# Minibinder substitutions on a helical face of *Wallemia* N(6)-L-threonylcarbamoyladenine synthase

The binder covered a mostly helical surface of N(6)-L-threonylcarbamoyladenine synthase from *Wallemia*, where methionine, proline, alanine and branched aliphatic side chains lay among glutamines and asparagines. All structures and outcomes described here were computed, and none was confirmed by experiment.

Target sequence, possibly a single domain of the enzyme: MRRTLLPAFKDARRRLILALESSADDTCAAVVSSHREILSNVVLKQNNIHEQYGGIHPLYAVQGHMMNIPQAINDALRLSNLSLNDMDAIATTQGPGMPGCLQIAIVAAKALAGASNKPLIGVHHMQAHALTCTLTEKTPPEFPFYTLLCSGGHTMIVDSESVHKMSILATSHDDSIGNAFDQAAKLLNIPWSLHPSNAPGAALEVFADQENIKANEVALIKEYRKKLRVPAPGQLLFSYSGLRSAFGRLVEESDKTEMTRKALARAFQAAAVAQLKDKIELALDNAPSKPSSLVVSGGVASNGYLRKSLTELTERQNMSIYFPAPSLCTDNAAMIAWAAHYKLANEDFSNPCTLMSRPKWSLEEL

Starting sequence of the 68-residue minibinder: DSEFYEAFLAFLQYLKDKYEKYKKKYSDDDDDDDDDVYDEYQIALQVLYRLAKYFLSKEDFEKFKKFM

Computed backbone of the complex, before any changes:
Amino acid sequence: MRRTLLPAFKDARRRLILALESSADDTCAAVVSSHREILSNVVLKQNNIHEQYGGIHPLYAVQGHMMNIPQAINDALRLSNLSLNDMDAIATTQGPGMPGCLQIAIVAAKALAGASNKPLIGVHHMQAHALTCTLTEKTPPEFPFYTLLCSGGHTMIVDSESVHKMSILATSHDDSIGNAFDQAAKLLNIPWSLHPSNAPGAALEVFADQENIKANEVALIKEYRKKLRVPAPGQLLFSYSGLRSAFGRLVEESDKTEMTRKALARAFQAAAVAQLKDKIELALDNAPSKPSSLVVSGGVASNGYLRKSLTELTERQNMSIYFPAPSLCTDNAAMIAWAAHYKLANEDFSNPCTLMSRPKWSLEEL
Amino acid sequence: DSEFYEAFLAFLQYLKDKYEKYKKKYSDDDDDDDDDVYDEYQIALQVLYRLAKYFLSKEDFEKFKKFM
């Protein structure tokens, strides 16, 4: 008995959705079929603008989206070899996200839906991340499953009870693990070019070189680890600002030799991931019924130390673990189109006259 | 392309009508709080302008601009 988990789709007819995503700094468009085919997945980045400010600047992000959105749409249709009239619906991220940024994709989607006389579908950004595994996995996880979301400045554990119902089990109210990695790399003056992505947090993973710890390095790493405690013991809460502050003091006090900087990077990476493991284990201990799977999404999910550590955790818990491909862990429109397919299957359409951005939109309010 | 022109023109008129209804309804109360609605309207016009410039023929875009 084989089960391909395409559970919401009553009609075998192949449907096509063009989706748009502009909730933060990347302008995205994609075409995805109801048969789980990614026909195009366009991402237009704004990296050189935002590097000047050390993060996403709201005004420049909006301007970038305005310039990029026609090209993103055209490239998505061209690469898929399809026209707008071939679509069964037009989808857009409705929220959460940066208010001005969200409006770019929403207005474009409204205009395209009107021009093609196609249904319009608003999509929850974090729901789309949680559902990505049902697009990409050969054998998708069965609901319910836990999702670790480390994207868009978020760090949270989600009980993905069904397509339409999700509960937040743990979240960060201060900093994200992704930003904490980036800041640690900056504090250690790690060259970003160590990783092909030129991203600080990815460069920290390369610099840490966690697989090549020499015997004489272990004691120093352990001493730094003792000063980087998991916060809020016994509580389903993440805190990465405290970790970053404690780390900053250790770096300042250090002799800043390459050996010491490597030990610090190794201790930081282990401490940051230990927080994930601690809160996942606590959530599982509190669960009335243990889920069979953990899904991990977000840009940090590409970190090899994190992947290995969480795989070991799930093996001890007799759980399966799922990691989407790296290009589908970061913000993209393919996941938006896929989340919209669940709505299309039920004819759950948005009203083009009233669809508005929801910049602050809880995943529990689906 | 002519279907894009008619649809984009209809959407432009929808945006104008929506903004005019807001202005009329809240005219007694249109101090600083109106900036968010005006800003959203201007963003929508700019997005539509760029879509029209990209997707319409040169002739249709020039006609479309006359309604902006």

In the starting model, binder helix 1 presented Phe4, Ala7, Phe8 and Phe11 to a patch formed by target Leu84, Val107, Lys110, Ala111 and Ala115. Binder helix 2 ran from Ile43, beside target Met66 and Gln103, to Phe55, beside target Pro70, Ile73 and Asn74. In each round, a script made substitutions in the best binder so far, called the incumbent, and the variant was compared with it.

## The two helices and the N-terminus

Round 1 combined Tyr14→Ile with Arg50→Trp and was predicted to weaken binding. Tyr14, in helix 1, had rested against target Cys353 and hydrogen-bonded to its backbone. Isoleucine, shorter and without a hydroxyl, made no lasting contact. In helix 2, Arg50 had lain along target Met66, whereas the rigid tryptophan only grazed Met66 and Pro70. The hydrogen bond from binder Glu3 to target Asn85 also disappeared. Either substitution could have caused the decline, and the starting design remained the incumbent.

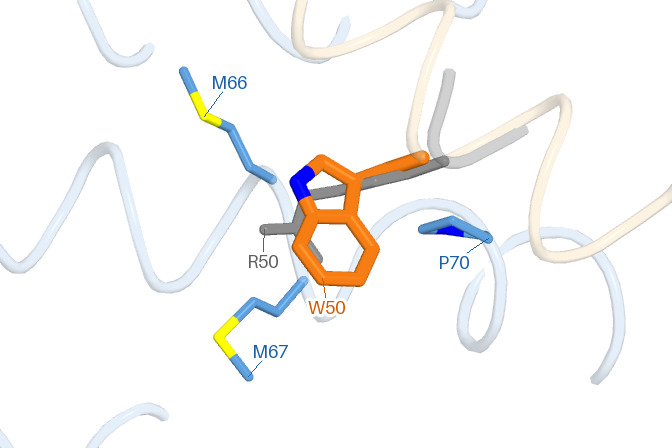
Arg50→Trp beside target Met66, Met67 and Pro70, with the old side chain in gray, the new one in orange and target residues in blue. Throughout, dashed lines are the polar contacts of just the one model drawn; the text goes by what most predictions agree on, which may be fewer bonds.

In round 2, Glu3→Asn and Ala44→Ser together came out ahead in the prediction. Asn3, in the N-terminal loop, gave up the glutamate's hydrogen bond to target Asn85 and only brushed Ala115. Ser44, in helix 2, kept the alanine's contact with target Val107 and added a hydrogen bond to Gln103. Serine offers a polar group for very little extra volume, which plausibly suited this site, although the gain could not be assigned to either change alone. Both were carried forward.

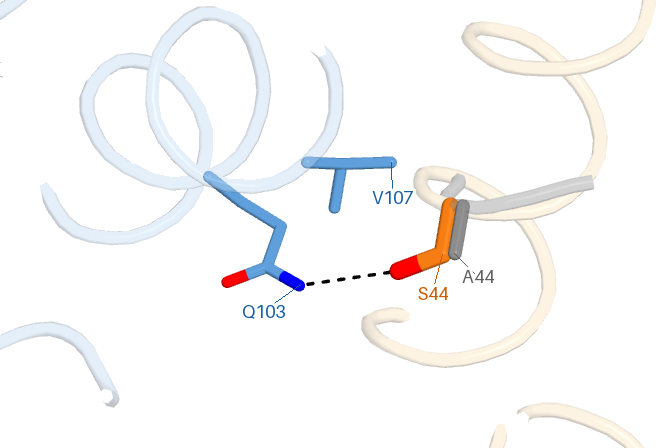
Ala44→Ser with target Gln103 and Val107.

Phe4→His, in round 3, was predicted to be harmful. At the start of helix 1, the phenylalanine had spanned target Leu84 and Ala115, but histidine reached only Ala115. Binder Phe8 also settled against Ala115, without making up the loss. The smaller, more polar ring was probably a poorer partner for the leucine, and the incumbent kept Phe4.

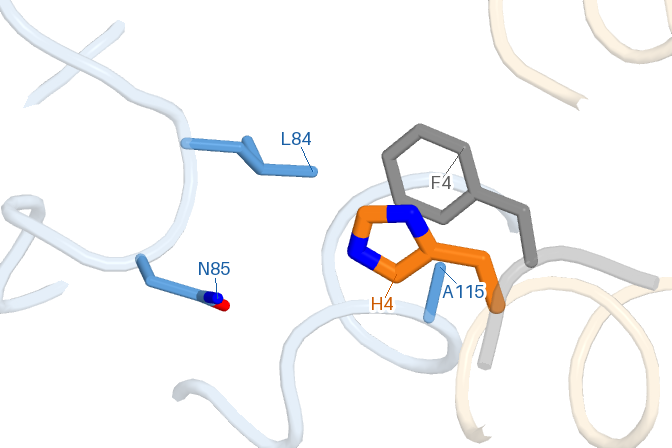
Phe4→His with target Leu84, Asn85 and Ala115.

## The patches around target Pro70 and Leu84

Predicted affinity was far lower with Leu51→Thr and Tyr54→Arg in round 4. Leu51 had sat between target Pro70 and Ala108, and Tyr54, a turn further along helix 2, had covered Pro70, Gln71 and Asn74. The variant could not be placed reliably on the target, so its contacts were unknown. Threonine is shorter and more polar than leucine, and arginine replaces a flat ring with a flexible, charged chain. Either might have disrupted this largely nonpolar contact, and both were discarded.

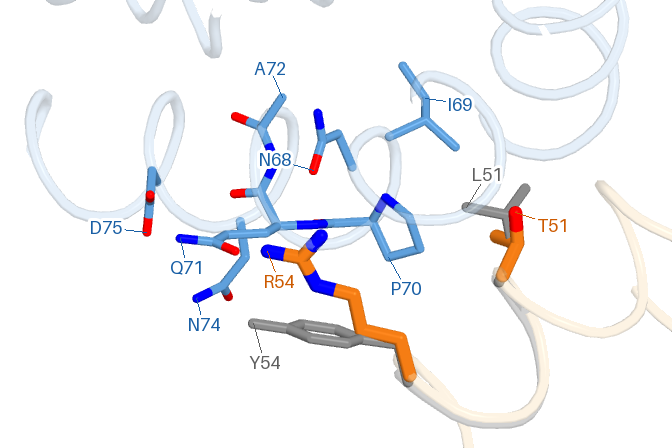
Leu51→Thr and Tyr54→Arg, with the variant laid onto the earlier design's pose, near target Pro70, Gln71 and Asn74.

Round 5 made the single substitution Phe4→Tyr, which was predicted to strengthen binding. Tyrosine lay against target Leu84 and Ala115, just as phenylalanine had. No new hydrogen bond to the target appeared, so the contacts did not explain the gain. Taken with the histidine result, it suggested that the site suited a six-membered aromatic ring and had room for a hydroxyl at its tip. Tyr4 joined the incumbent.

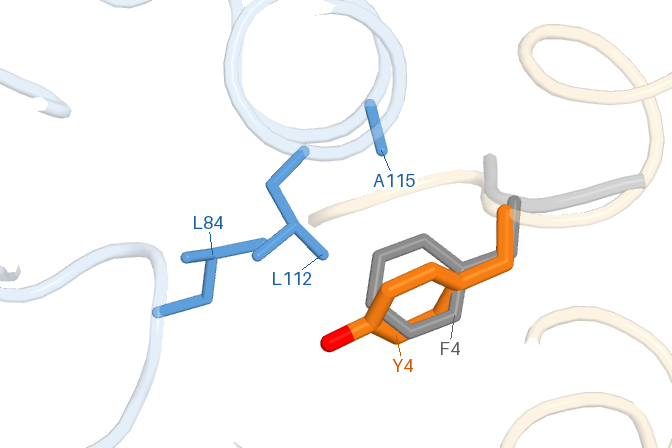
Phe4→Tyr with target Leu84, Leu112 and Ala115.

Leu51→Lys and Phe55→Tyr, paired in round 6, were predicted to diminish binding sharply. The original residues had together covered target Pro70, Ile73, Asn74 and Ala108, and without them the prediction gave no dependable binding arrangement. Lysine would have brought a charge into the nonpolar site occupied by Leu51, where shedding its surrounding water would be costly. The added hydroxyl at position 55 might also have fitted badly. The two effects were not separated, and the incumbent stood.

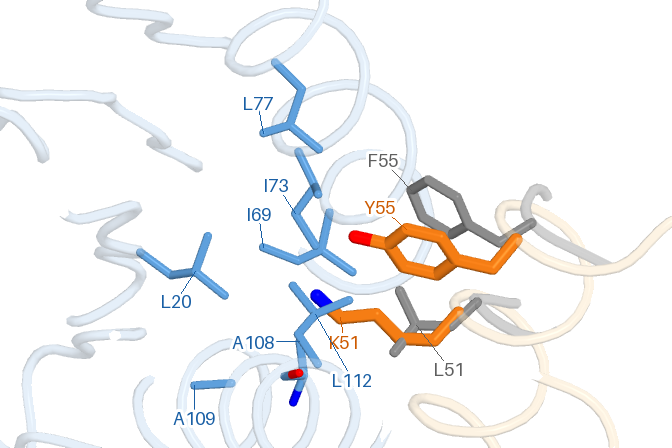
Leu51→Lys and Phe55→Tyr, with the variant laid onto the earlier design's pose, near target Ile73, Leu77, Ala108 and Leu112.

In round 7, Gln46→Met with Leu51→Val came out far behind in the prediction. Met46 preserved the glutamine's contact with target Met66. Val51, however, lost Pro70 and made only glancing contact with target Ala108 and Leu112, while binder Phe55 picked up target Leu77. Valine is nonpolar but shorter than leucine, and its branching near the backbone suits a helix less well. The contacts thus pointed to position 51 as the likelier cause, implying that it needed reach as well as hydrophobicity. Neither substitution was kept.

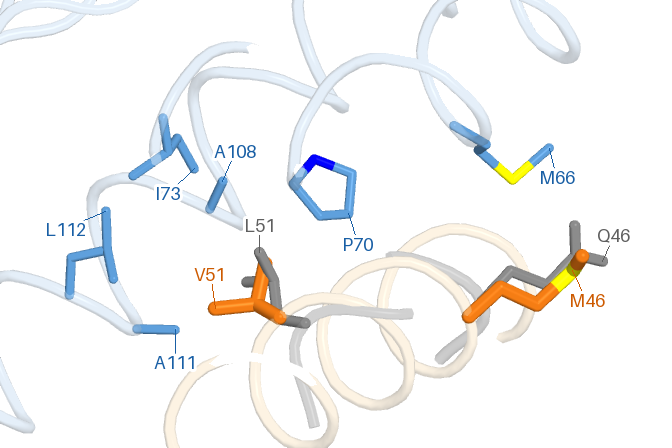
Gln46→Met and Leu51→Val with target Met66, Pro70, Ala108 and Leu112.

## The edges of the interface

Ser2→Val and Lys18→Ile left predicted affinity about the same in round 8. In the incumbent, Ser2 had hydrogen-bonded to target Asn85, and valine exchanged that bond for nonpolar contact with Leu84, Asn85 and Ala115. Lys18, in helix 1, had placed its positive charge near target Lys110. Isoleucine removed this potential repulsion but found no regular partner on the target. The changes may each have been minor or may have offset one another, and the incumbent was retained.

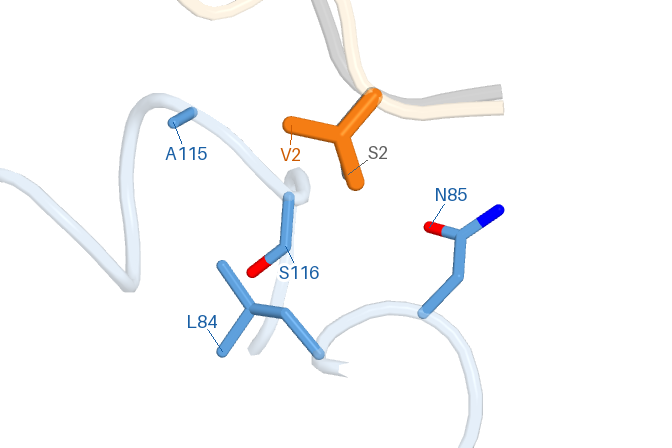
Ser2→Val with target Leu84, Asn85, Ala115 and Ser116.

Round 9 introduced Arg50→Tyr and Tyr54→Glu, a pair predicted to be harmless but no improvement. Arg50 had contacted target Met66 and Met67, while Tyr50 lay against Met66 and Pro70. Glu54 lost the tyrosine's contact with target Gln71, but stayed against Pro70 and Asn74 and accepted a hydrogen bond from the latter. A polar interaction thus appeared able to replace some ring contact at this edge, at least alongside Tyr50. The variant was not adopted.

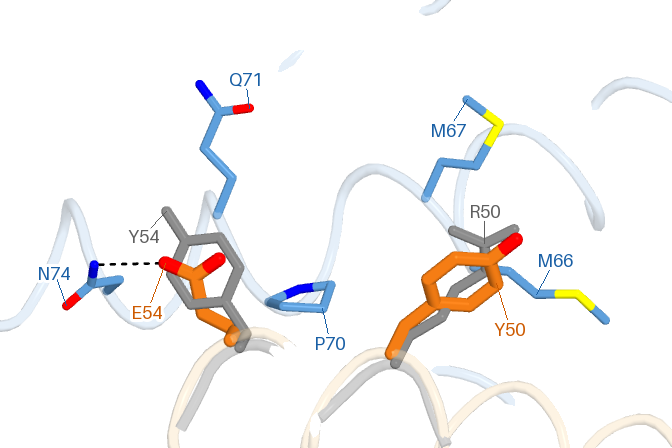
Arg50→Tyr and Tyr54→Glu with target Met66, Met67, Pro70, Gln71 and Asn74.

With Ser2→Ile and Tyr4→Ile in round 10, predicted affinity was lower. Ile2 traded the hydrogen bond to target Asn85 for contact with Ala115 and Ser116. Ile4 lost the tyrosine's hold on both Leu84 and Ala115, and binder Phe8 again lay against Ala115. Because the similar valine had been tolerated at position 2 in round 8, loss of the ring at position 4 was the more probable cause. Ser2 and Tyr4 stayed.

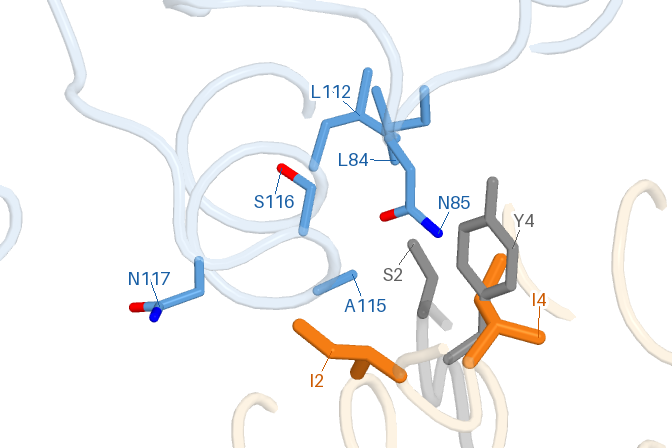
Ser2→Ile and Tyr4→Ile with target Leu84, Asn85, Ala115 and Ser116.

## Helix 2 and its flanking segments

Round 11 brought in Asp36→Tyr and Glu40→Met, which together were predicted to boost binding. Early in helix 2, Asp36 had made no persistent target contact, and Glu40 had only skimmed target Gln103. Tyr36 now rested on target Pro99, and Met40 touched both Pro99 and Gln103. Binder Ile43 also gained contact with target Gly100 and Ile104. Proline offers a nonpolar ring that suits aromatic and methionine side chains better than carboxylates, so the pair probably extended the buried surface. Their separate contributions were unknown, and both entered the incumbent.

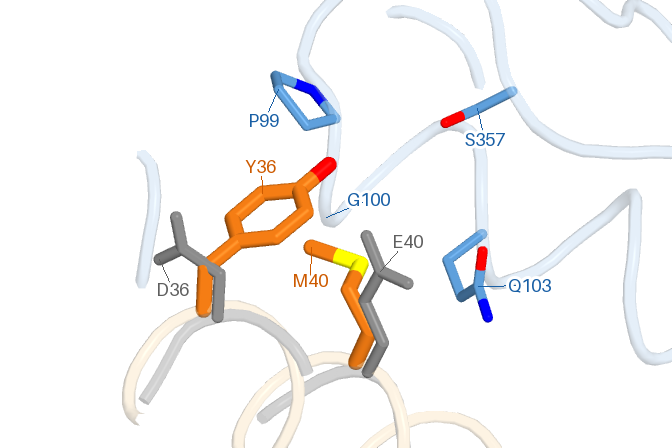
Asp36→Tyr and Glu40→Met with target Pro99, Gly100, Gln103 and Ser357.

In round 12, Asp31→Gly with Tyr54→Glu made no clear difference to predicted binding. Position 31, in the acidic loop before helix 2, stayed clear of the target with either residue. Glu54 behaved as in round 9, losing target Gln71, keeping Pro70 and Asn74, and hydrogen-bonding to Asn74. This time Arg50 was present, so tolerance of the glutamate did not appear to require Tyr50. Binder Tyr36 lost its contact with target Pro99, which hinted that this contact was not essential. The incumbent was unchanged.

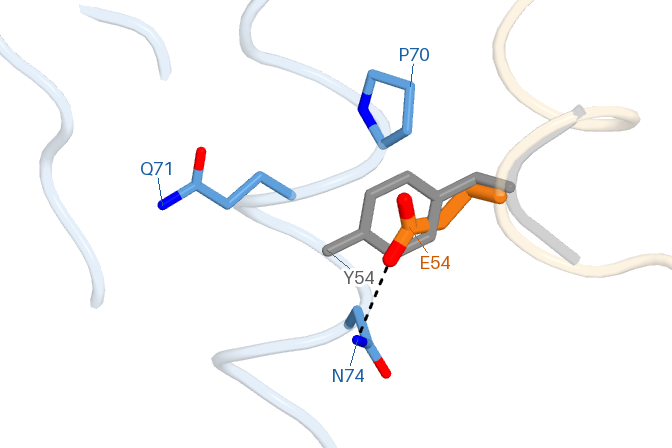
Tyr54→Glu with target Pro70, Gln71 and Asn74.

Asp60→Glu, in round 13, was predicted neither to strengthen nor to weaken binding. This position lay in helix 3, and neither side chain engaged the target. Lengthening an acidic residue away from the interface offered little to gain or lose, and Asp60 was retained.

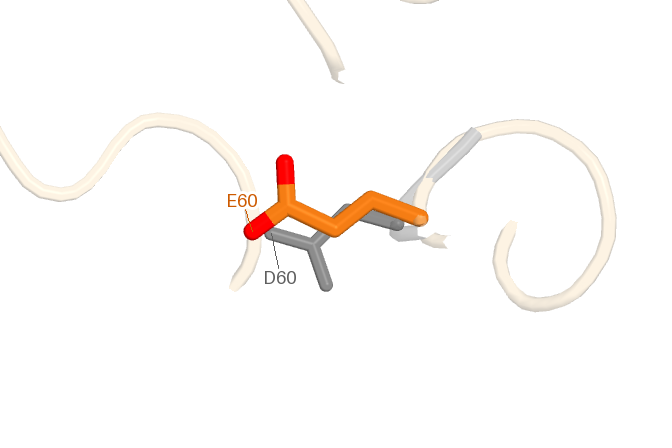
Asp60→Glu, with no target residue close enough to be drawn.

Round 14 tested Phe55→His, which was predicted to weaken binding greatly. Phe55 had nestled against target Pro70, Ile73 and Asn74, whereas histidine kept only a faint contact with Ile73. Further along the interface, binder Ile43 lost target Gly100. As a lone substitution, this isolated the importance of position 55, which seemed to need a full-sized nonpolar ring. That reading also left open a role for Tyr55 in the round 6 loss. The incumbent kept Phe55.

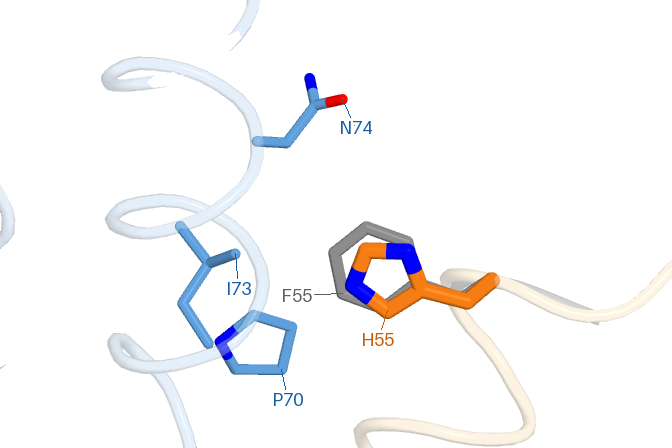
Phe55→His with target Pro70, Ile73 and Asn74.

Ser44→Phe, in round 15, was predicted to be severely harmful. Serine had fitted against target Val107 while hydrogen-bonding to Gln103, and with phenylalanine no trustworthy complex emerged. Alanine had been accommodated here without that hydrogen bond, so bulk was the likelier problem: a large ring probably kept helix 2 from approaching the target closely. Ser44 was kept.

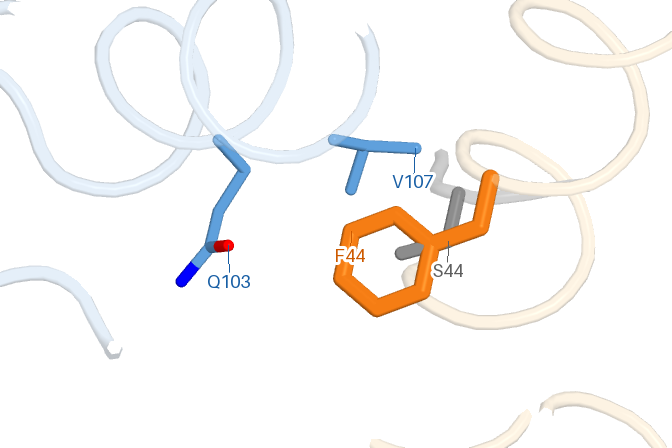
Ser44→Phe with target Gln103 and Val107.

## What the target wants from a binder

The best design overall was the incumbent from round 11, carrying Glu3→Asn, Phe4→Tyr, Asp36→Tyr, Glu40→Met and Ala44→Ser. It came out far ahead of the starting design in the prediction, and its interface was modelled with confidence.

Final sequence: DSNYYEAFLAFLQYLKDKYEKYKKKYSDDDDDDDDYVYDMYQISLQVLYRLAKYFLSKEDFEKFKKFM

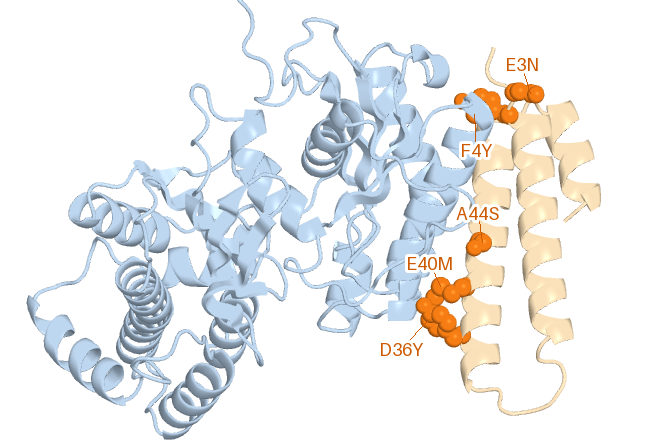
The whole final complex, with the target in pale blue, the binder in pale orange and side chains that differ from the start as orange spheres.

The predictions favored a largely nonpolar helix 2. Binder Phe55, against target Pro70, Ile73 and Asn74, had the most direct support. Leu51 also appeared central, since every variant that replaced it fell far behind, although each carried a second substitution. Binder Ile43 and Val47, never varied, covered target Ile104 and its neighbors. Position 44 favored a small residue, with serine able to hydrogen-bond to target Gln103, and the Tyr36 and Met40 pair extended the interface to target Pro99.

On helix 1, the predictions favored tyrosine at position 4, against target Leu84 and Ala115. Binder Ala7, Phe8 and Phe11 completed that face but were untested, and Tyr14 retained its hydrogen bond to the backbone of target Cys353. Binder positions 2, 18, 31, 50, 54 and 60 each accepted some change without a clear predicted benefit.

The substitutions to avoid, on these predictions, were bulk at position 44, histidine at 4 or 55 and, less certainly, isoleucine at 4 or a shorter, polar or charged side chain at 51.